Scientist: The target is a DUF1090 domain-containing protein from Vibrio. Its site is mostly helical and rich in glutamates.

Target sequence: MNKAVMCSAALTIGFSLSVFAQDEVKGCDAKELAVEQQLEYAKAQGNEHRIKGLEQALSAIQNECSEGELRQELQTEVEEKTKEVEEREEELVEAQHSGKADKIEKKRHKLAEAQQELLEAKRELEWNYGQ

Starting nanobody: QVQLVESGGGLVQPGGSLRLSCAASGFRFDNRGMNWVRQPPGKGLEWVSGINANGDSTVYADSVEGRFTIIRDNDKKMVYLQMTSLKTEDTAVYYCARDLFSHSDDFFHFYSHEGQGTQVTVSS

Colleague: All structures and outcomes here are computed, so the verdicts reflect predictions rather than measured affinities. Numbering runs sequentially along each chain, without an antibody scheme. Every swap is in the binder, and each round is compared with the incumbent, the best design so far.

Scientist: We are deciding what to keep, so should S102R+F108G+F110A bind worse than the start?

Colleague: No, it is predicted to bind better and becomes the incumbent. Where serine only grazes the target, R102 forms salt bridges with target E77 and E124. Neither phenylalanine makes much contact, so removing them may cost little. The pose also shifts, and no single swap can take the credit.

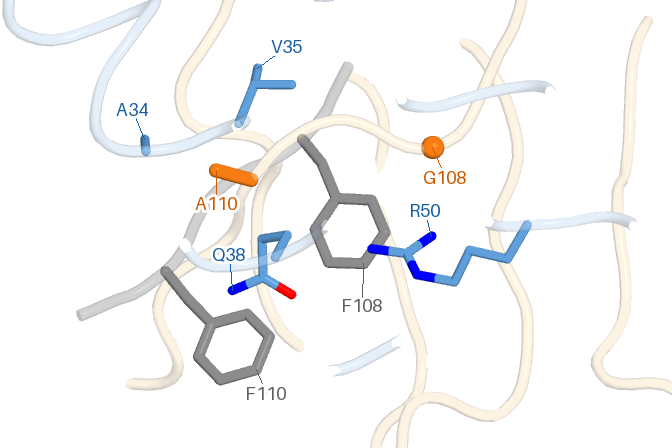
F110A and F108G near target A34, V35, Q38 and R50, with the old binder laid onto the new pose, old side chains gray, new ones orange and target residues blue. Throughout, dashed lines are the polar contacts of just the one model drawn; a bond that most other predictions lack is treated as absent in the text.

Scientist: Does R28G strengthen binding?

Colleague: No, predicted binding gets weaker, so R28 stays. The arginine lies against target E77 and pairs with E80, whereas glycine only brushes target K81 and E117. In this design, the shifted pose apparently fails to make up for the loss.

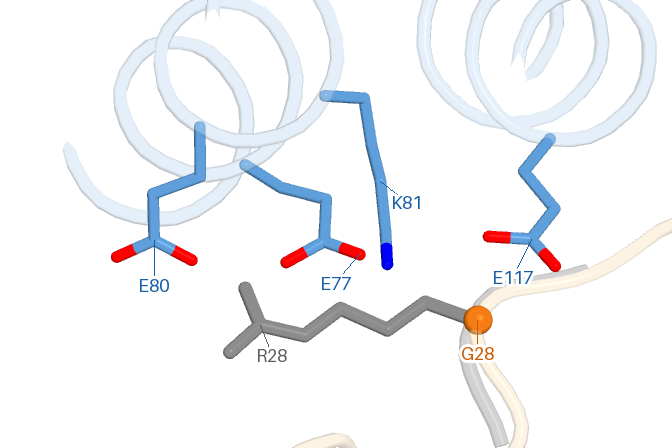
R28G beside target E77, E80, K81 and E117.

Scientist: I only have budget for variants that improve binding. Does R102P+G108F qualify?

Colleague: It qualifies; predicted binding goes up, and both swaps carry forward. Position 102 trades its salt bridges for nonpolar contact between proline and target L74, while the restored F108 finds no stable partner. As the pose moves, binder R98 gains a salt bridge to target E124, and binder F101 meets target N128. The benefit may lie in this rearrangement.

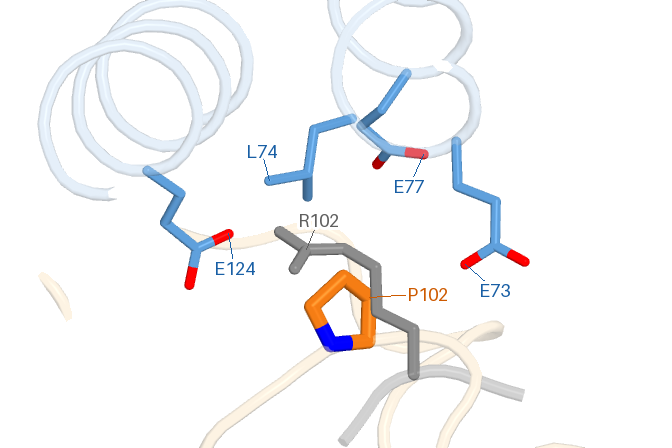
R102P among target E73, L74, E77 and E124.

Scientist: Were the binder to carry F101Q, how would it fare?

Colleague: Far worse than the incumbent, by prediction. The phenylalanine ring rests against target G27, A30, K31 and N128, and a flexible, polar glutamine probably cannot replace that broad surface. The variant cannot be placed reliably on the target.

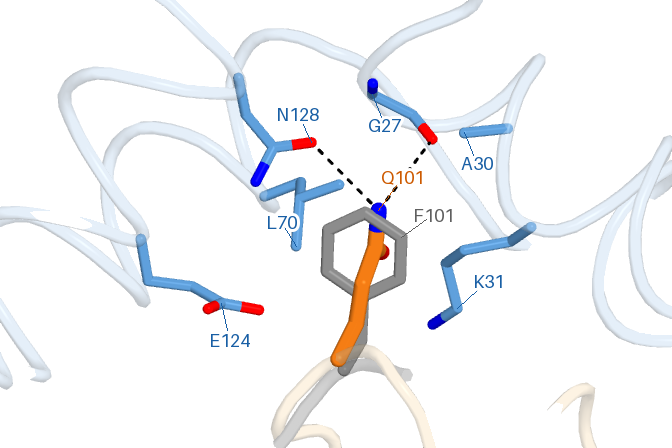
F101Q with target G27, A30, K31, L70 and N128.

Scientist: Classify N31R+R32L+R98K as affinity-enhancing, affinity-reducing or neutral.

Colleague: Strongly affinity-reducing, as modelled. In the incumbent, N31 hydrogen-bonds to target E77, R32 pairs with target E124, and R98 bridges target E120 and E124. Disturbing this polar network plausibly explains the drop, but the variant's pose is uncertain and the swaps cannot be separated.

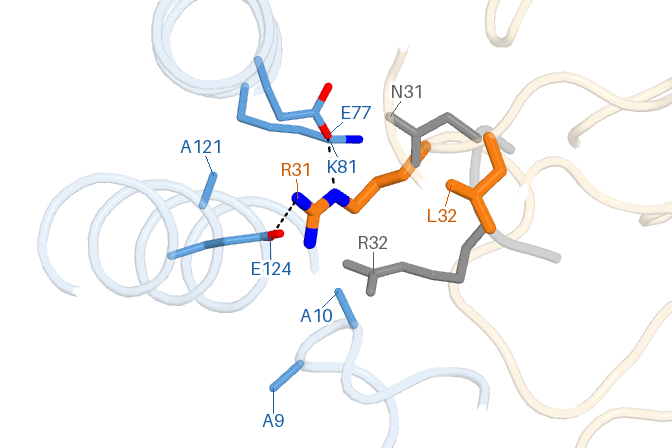
N31R and R32L with target E77, K81, A121 and E124.

Scientist: Describe the binding consequence of R32Y.

Colleague: Decline, predicted to be large. Tyrosine can hydrogen-bond but lacks the positive charge for a salt bridge to target E124, and no dependable pose emerges. This lone swap suggests that R32 matters in its own right.

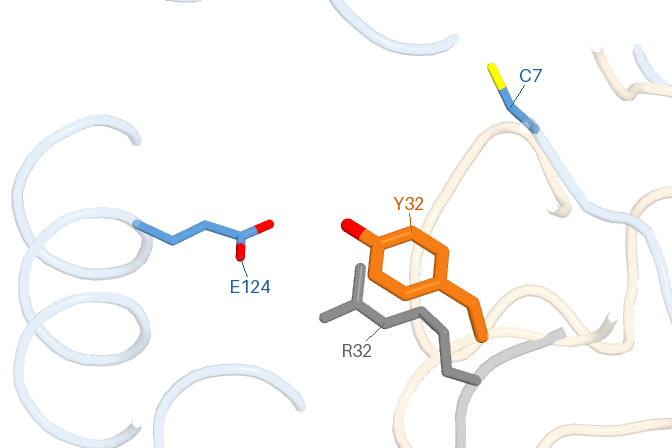
R32Y with target C7 and E124.

Scientist: Should R28T+R32L+R98K bind worse than the incumbent?

Colleague: Yes, it is expected to be far worse. The three arginines form salt bridges with target E77, E80, E120 and E124. Two become neutral and the third a shorter lysine, which probably loosens the hold on this acidic surface, though the new contacts cannot be trusted.

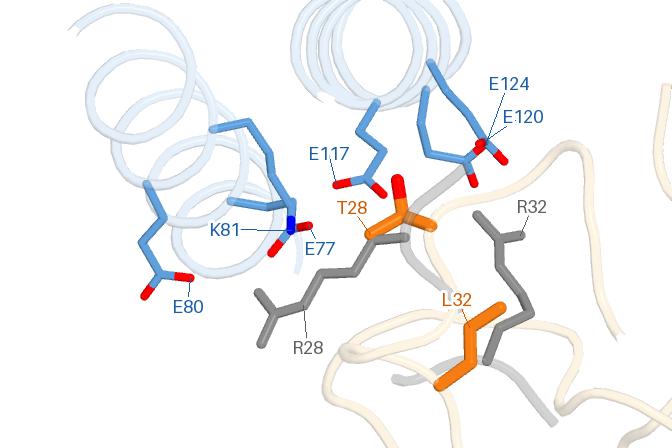
R28T and R32L with target E77, E80, E120 and E124.

Scientist: Does R32L+S57K+R98K strengthen binding?

Colleague: No, computed binding gets much weaker. Binder S57 has no lasting contact, while both arginines engage target E124. The variant has no convincing pose despite an unchanged net charge, which suggests that the placement and shape of the charged groups matter.

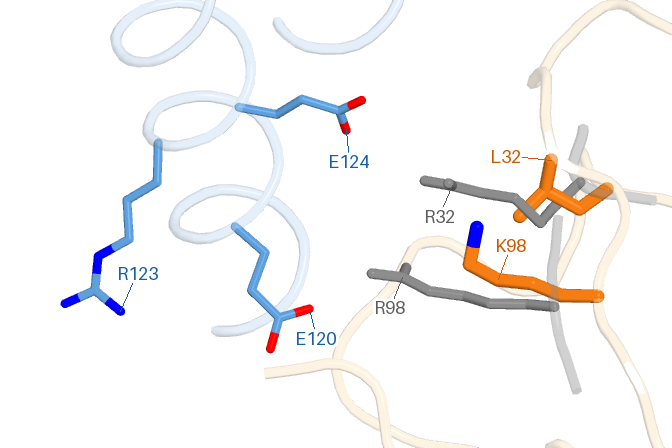
R98K and R32L with target E120, R123 and E124.

Scientist: Does F27N+R98K+H103Y earn a place in my budget?

Colleague: It doesn't; predicted binding falls steeply. In the incumbent, F27 skims target E117 and E120, H103 leans on target E73, and R98 makes its salt bridges. Keeping R32 is evidently not enough, but without a reliable pose the responsible swap is unclear.

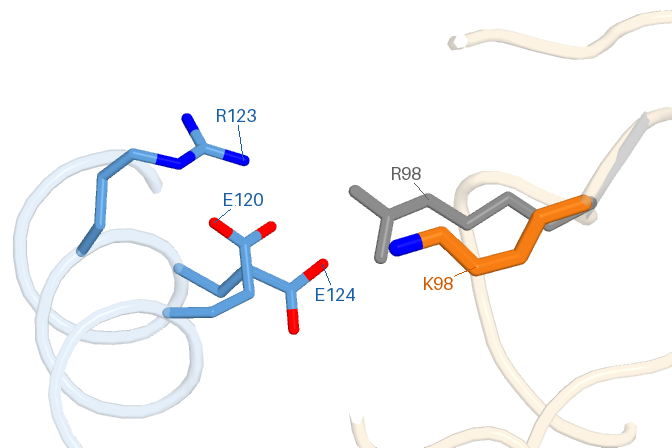
R98K near target E120, R123 and E124, with the variant laid onto the earlier design's pose.

Scientist: How would a binder carrying L100H fare?

Colleague: Likely far worse, according to the prediction. Leucine sits against target A30, whereas histidine holds no steady contact and the pose shifts. Alanine's small nonpolar surface probably suits an aliphatic neighbor better than a polar ring.

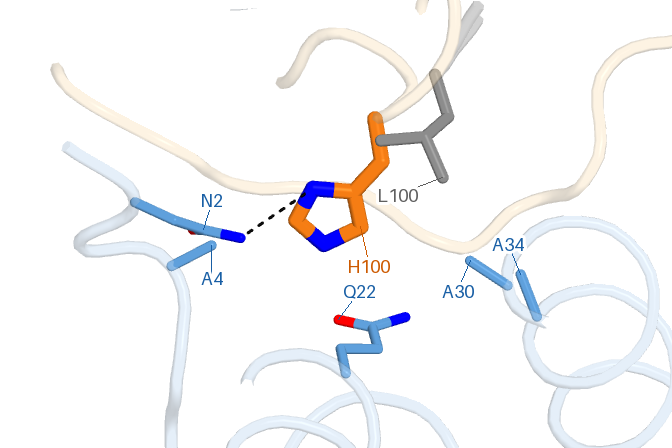
L100H with target Q22, A30 and A34.

Scientist: How would you classify F27G+D106Y?

Colleague: As sharply affinity-reducing in the prediction. Binder D106 forms a salt bridge with target K31 and touches I61. Tyrosine removes that charge and adds bulk, while glycine at 27 may loosen its loop. Either could contribute, and the variant's placement is unresolved.

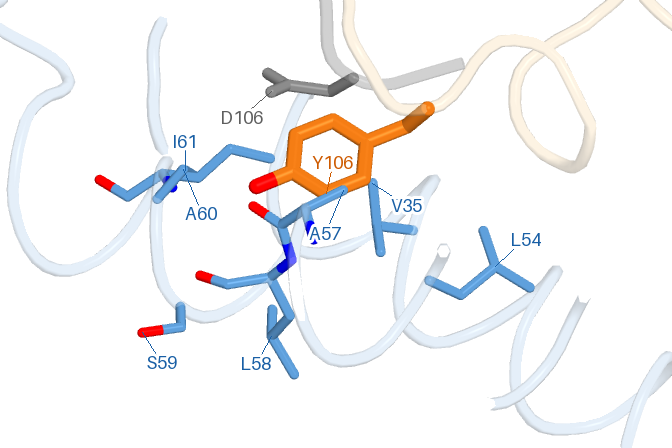
D106Y near target V35, L54, A57 and I61, with the variant laid onto the earlier design's pose.

Scientist: What does R28G do to the present incumbent?

Colleague: Improvement, as predicted, making this the new incumbent. The arginine's salt bridges to target E77 and E80 disappear, but in the shifted pose binder N31 gains a hydrogen bond to E80, and binder H103 one to E77. The same swap loses before R102P+G108F is in place, so its value seems to depend on whether other residues can take over those glutamates.

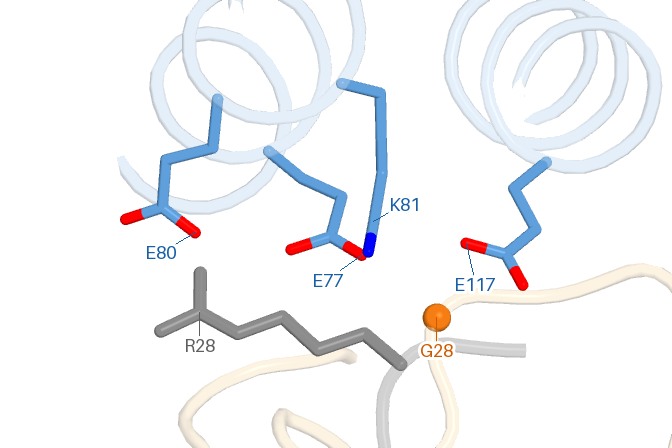
R28G beside target E77, E80, K81 and E117.

Scientist: Should we expect N31R+R98K to bind worse than that?

Colleague: Yes, predicted binding is far worse. R31 replaces asparagine's hydrogen bonds with a salt bridge to target E80, a hydrogen bond to the E73 backbone and contact with E77. K98, however, keeps neither bridge to target E120 and E124, and binder H103 loses its bond to target E77. Those losses seem to outweigh the gains.

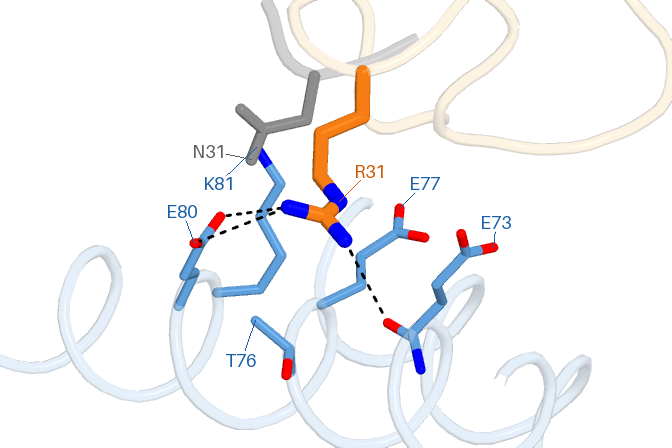
N31R among target E73, T76, E77, E80 and K81.

Scientist: Does P102D strengthen binding?

Colleague: No, modelled binding weakens greatly. Proline nestles against target L74 and E77, whereas aspartate brings a negative charge close to target E124. Repulsion is a likely cause, and binder R98 also loses its bridge to that glutamate.

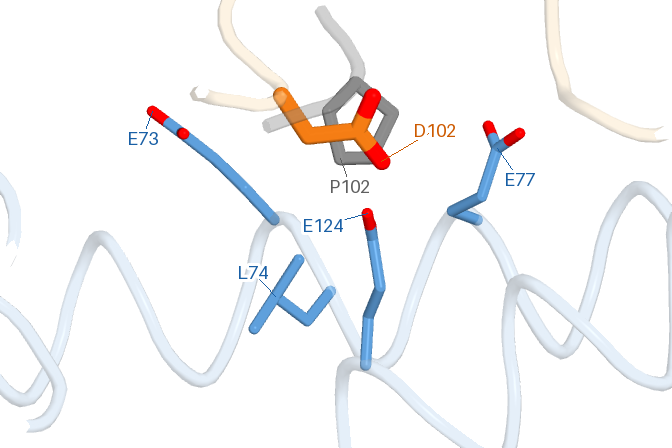
P102D among target E73, L74, E77 and E124.

Scientist: Does R98N qualify for the budget?

Colleague: It doesn't; predicted binding goes far down. Short, neutral asparagine loses the salt bridges to target E120 and E124, and as the binder moves, its F101 leaves target G27 and L74. R98 thus appears to anchor the pose, despite lying near the like charge of target R123.

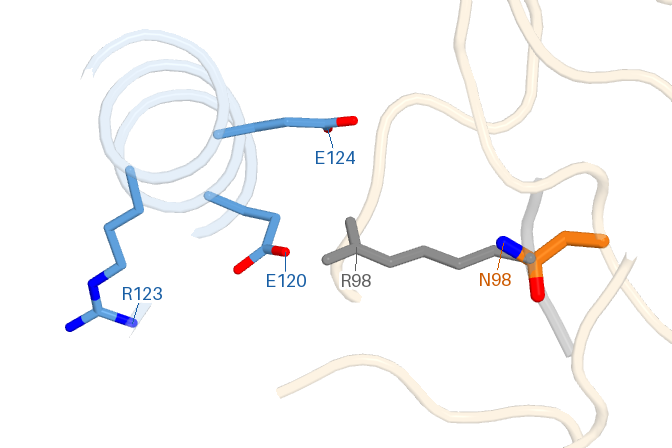
R98N with target E120, R123 and E124.

Scientist: Were the binder to carry G26N+G28E+R32Q, how would it compare?

Colleague: It is expected to fare far worse. Both glycines lightly touch an acidic patch that includes target E117, where a glutamate could be repelled, and Q32 lacks the charge to pair with target E124. With no credible pose, these remain possibilities.

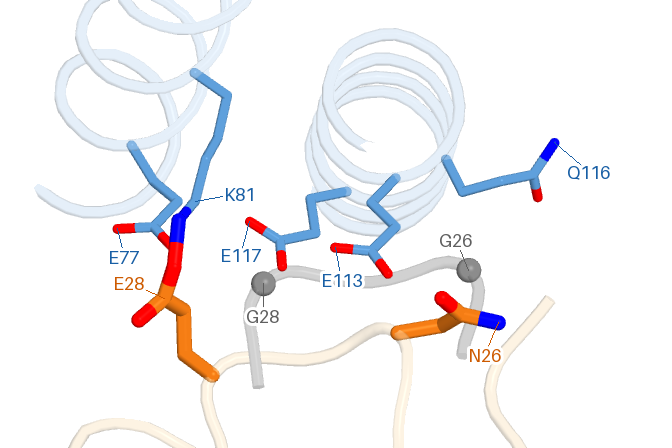
G28E and G26N with target E77, K81, E113, Q116 and E117.

Scientist: Which design ranks highest overall?

Colleague: The one carrying R28G+S102P+F110A relative to the start, which it far surpasses in predicted binding.

Its sequence is: QVQLVESGGGLVQPGGSLRLSCAASGFGFDNRGMNWVRQPPGKGLEWVSGINANGDSTVYADSVEGRFTIIRDNDKKMVYLQMTSLKTEDTAVYYCARDLFPHSDDFFHAYSHEGQGTQVTVSS

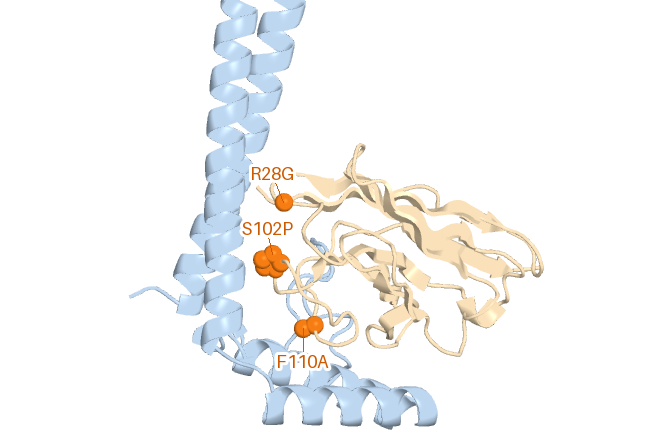
The whole final complex, with the target pale blue, the binder pale orange and side chains that differ from the start as orange spheres.

Scientist: What does this target want from a binder?

Colleague: The predictions favor arginines at binder 32 and 98, both facing target E124, with R98 also reaching E120. They favor nonpolar packing next door: binder L100 on target A30, an aromatic F101 against target G27, K31, L70, L74 and N128, and P102 on target L74. The best design also has N31 and H103 hydrogen-bonding to target E77, and D106 pairing with target K31, though none of these is tested alone. Glycine at binder 28 helps only in the design carrying P102 and F108.

They argue against polar replacements at binder 100 and 101, an acid at 102, and giving up either anchoring arginine. Even lysine at 98, always tried alongside other swaps, appears only in variants predicted to bind far worse.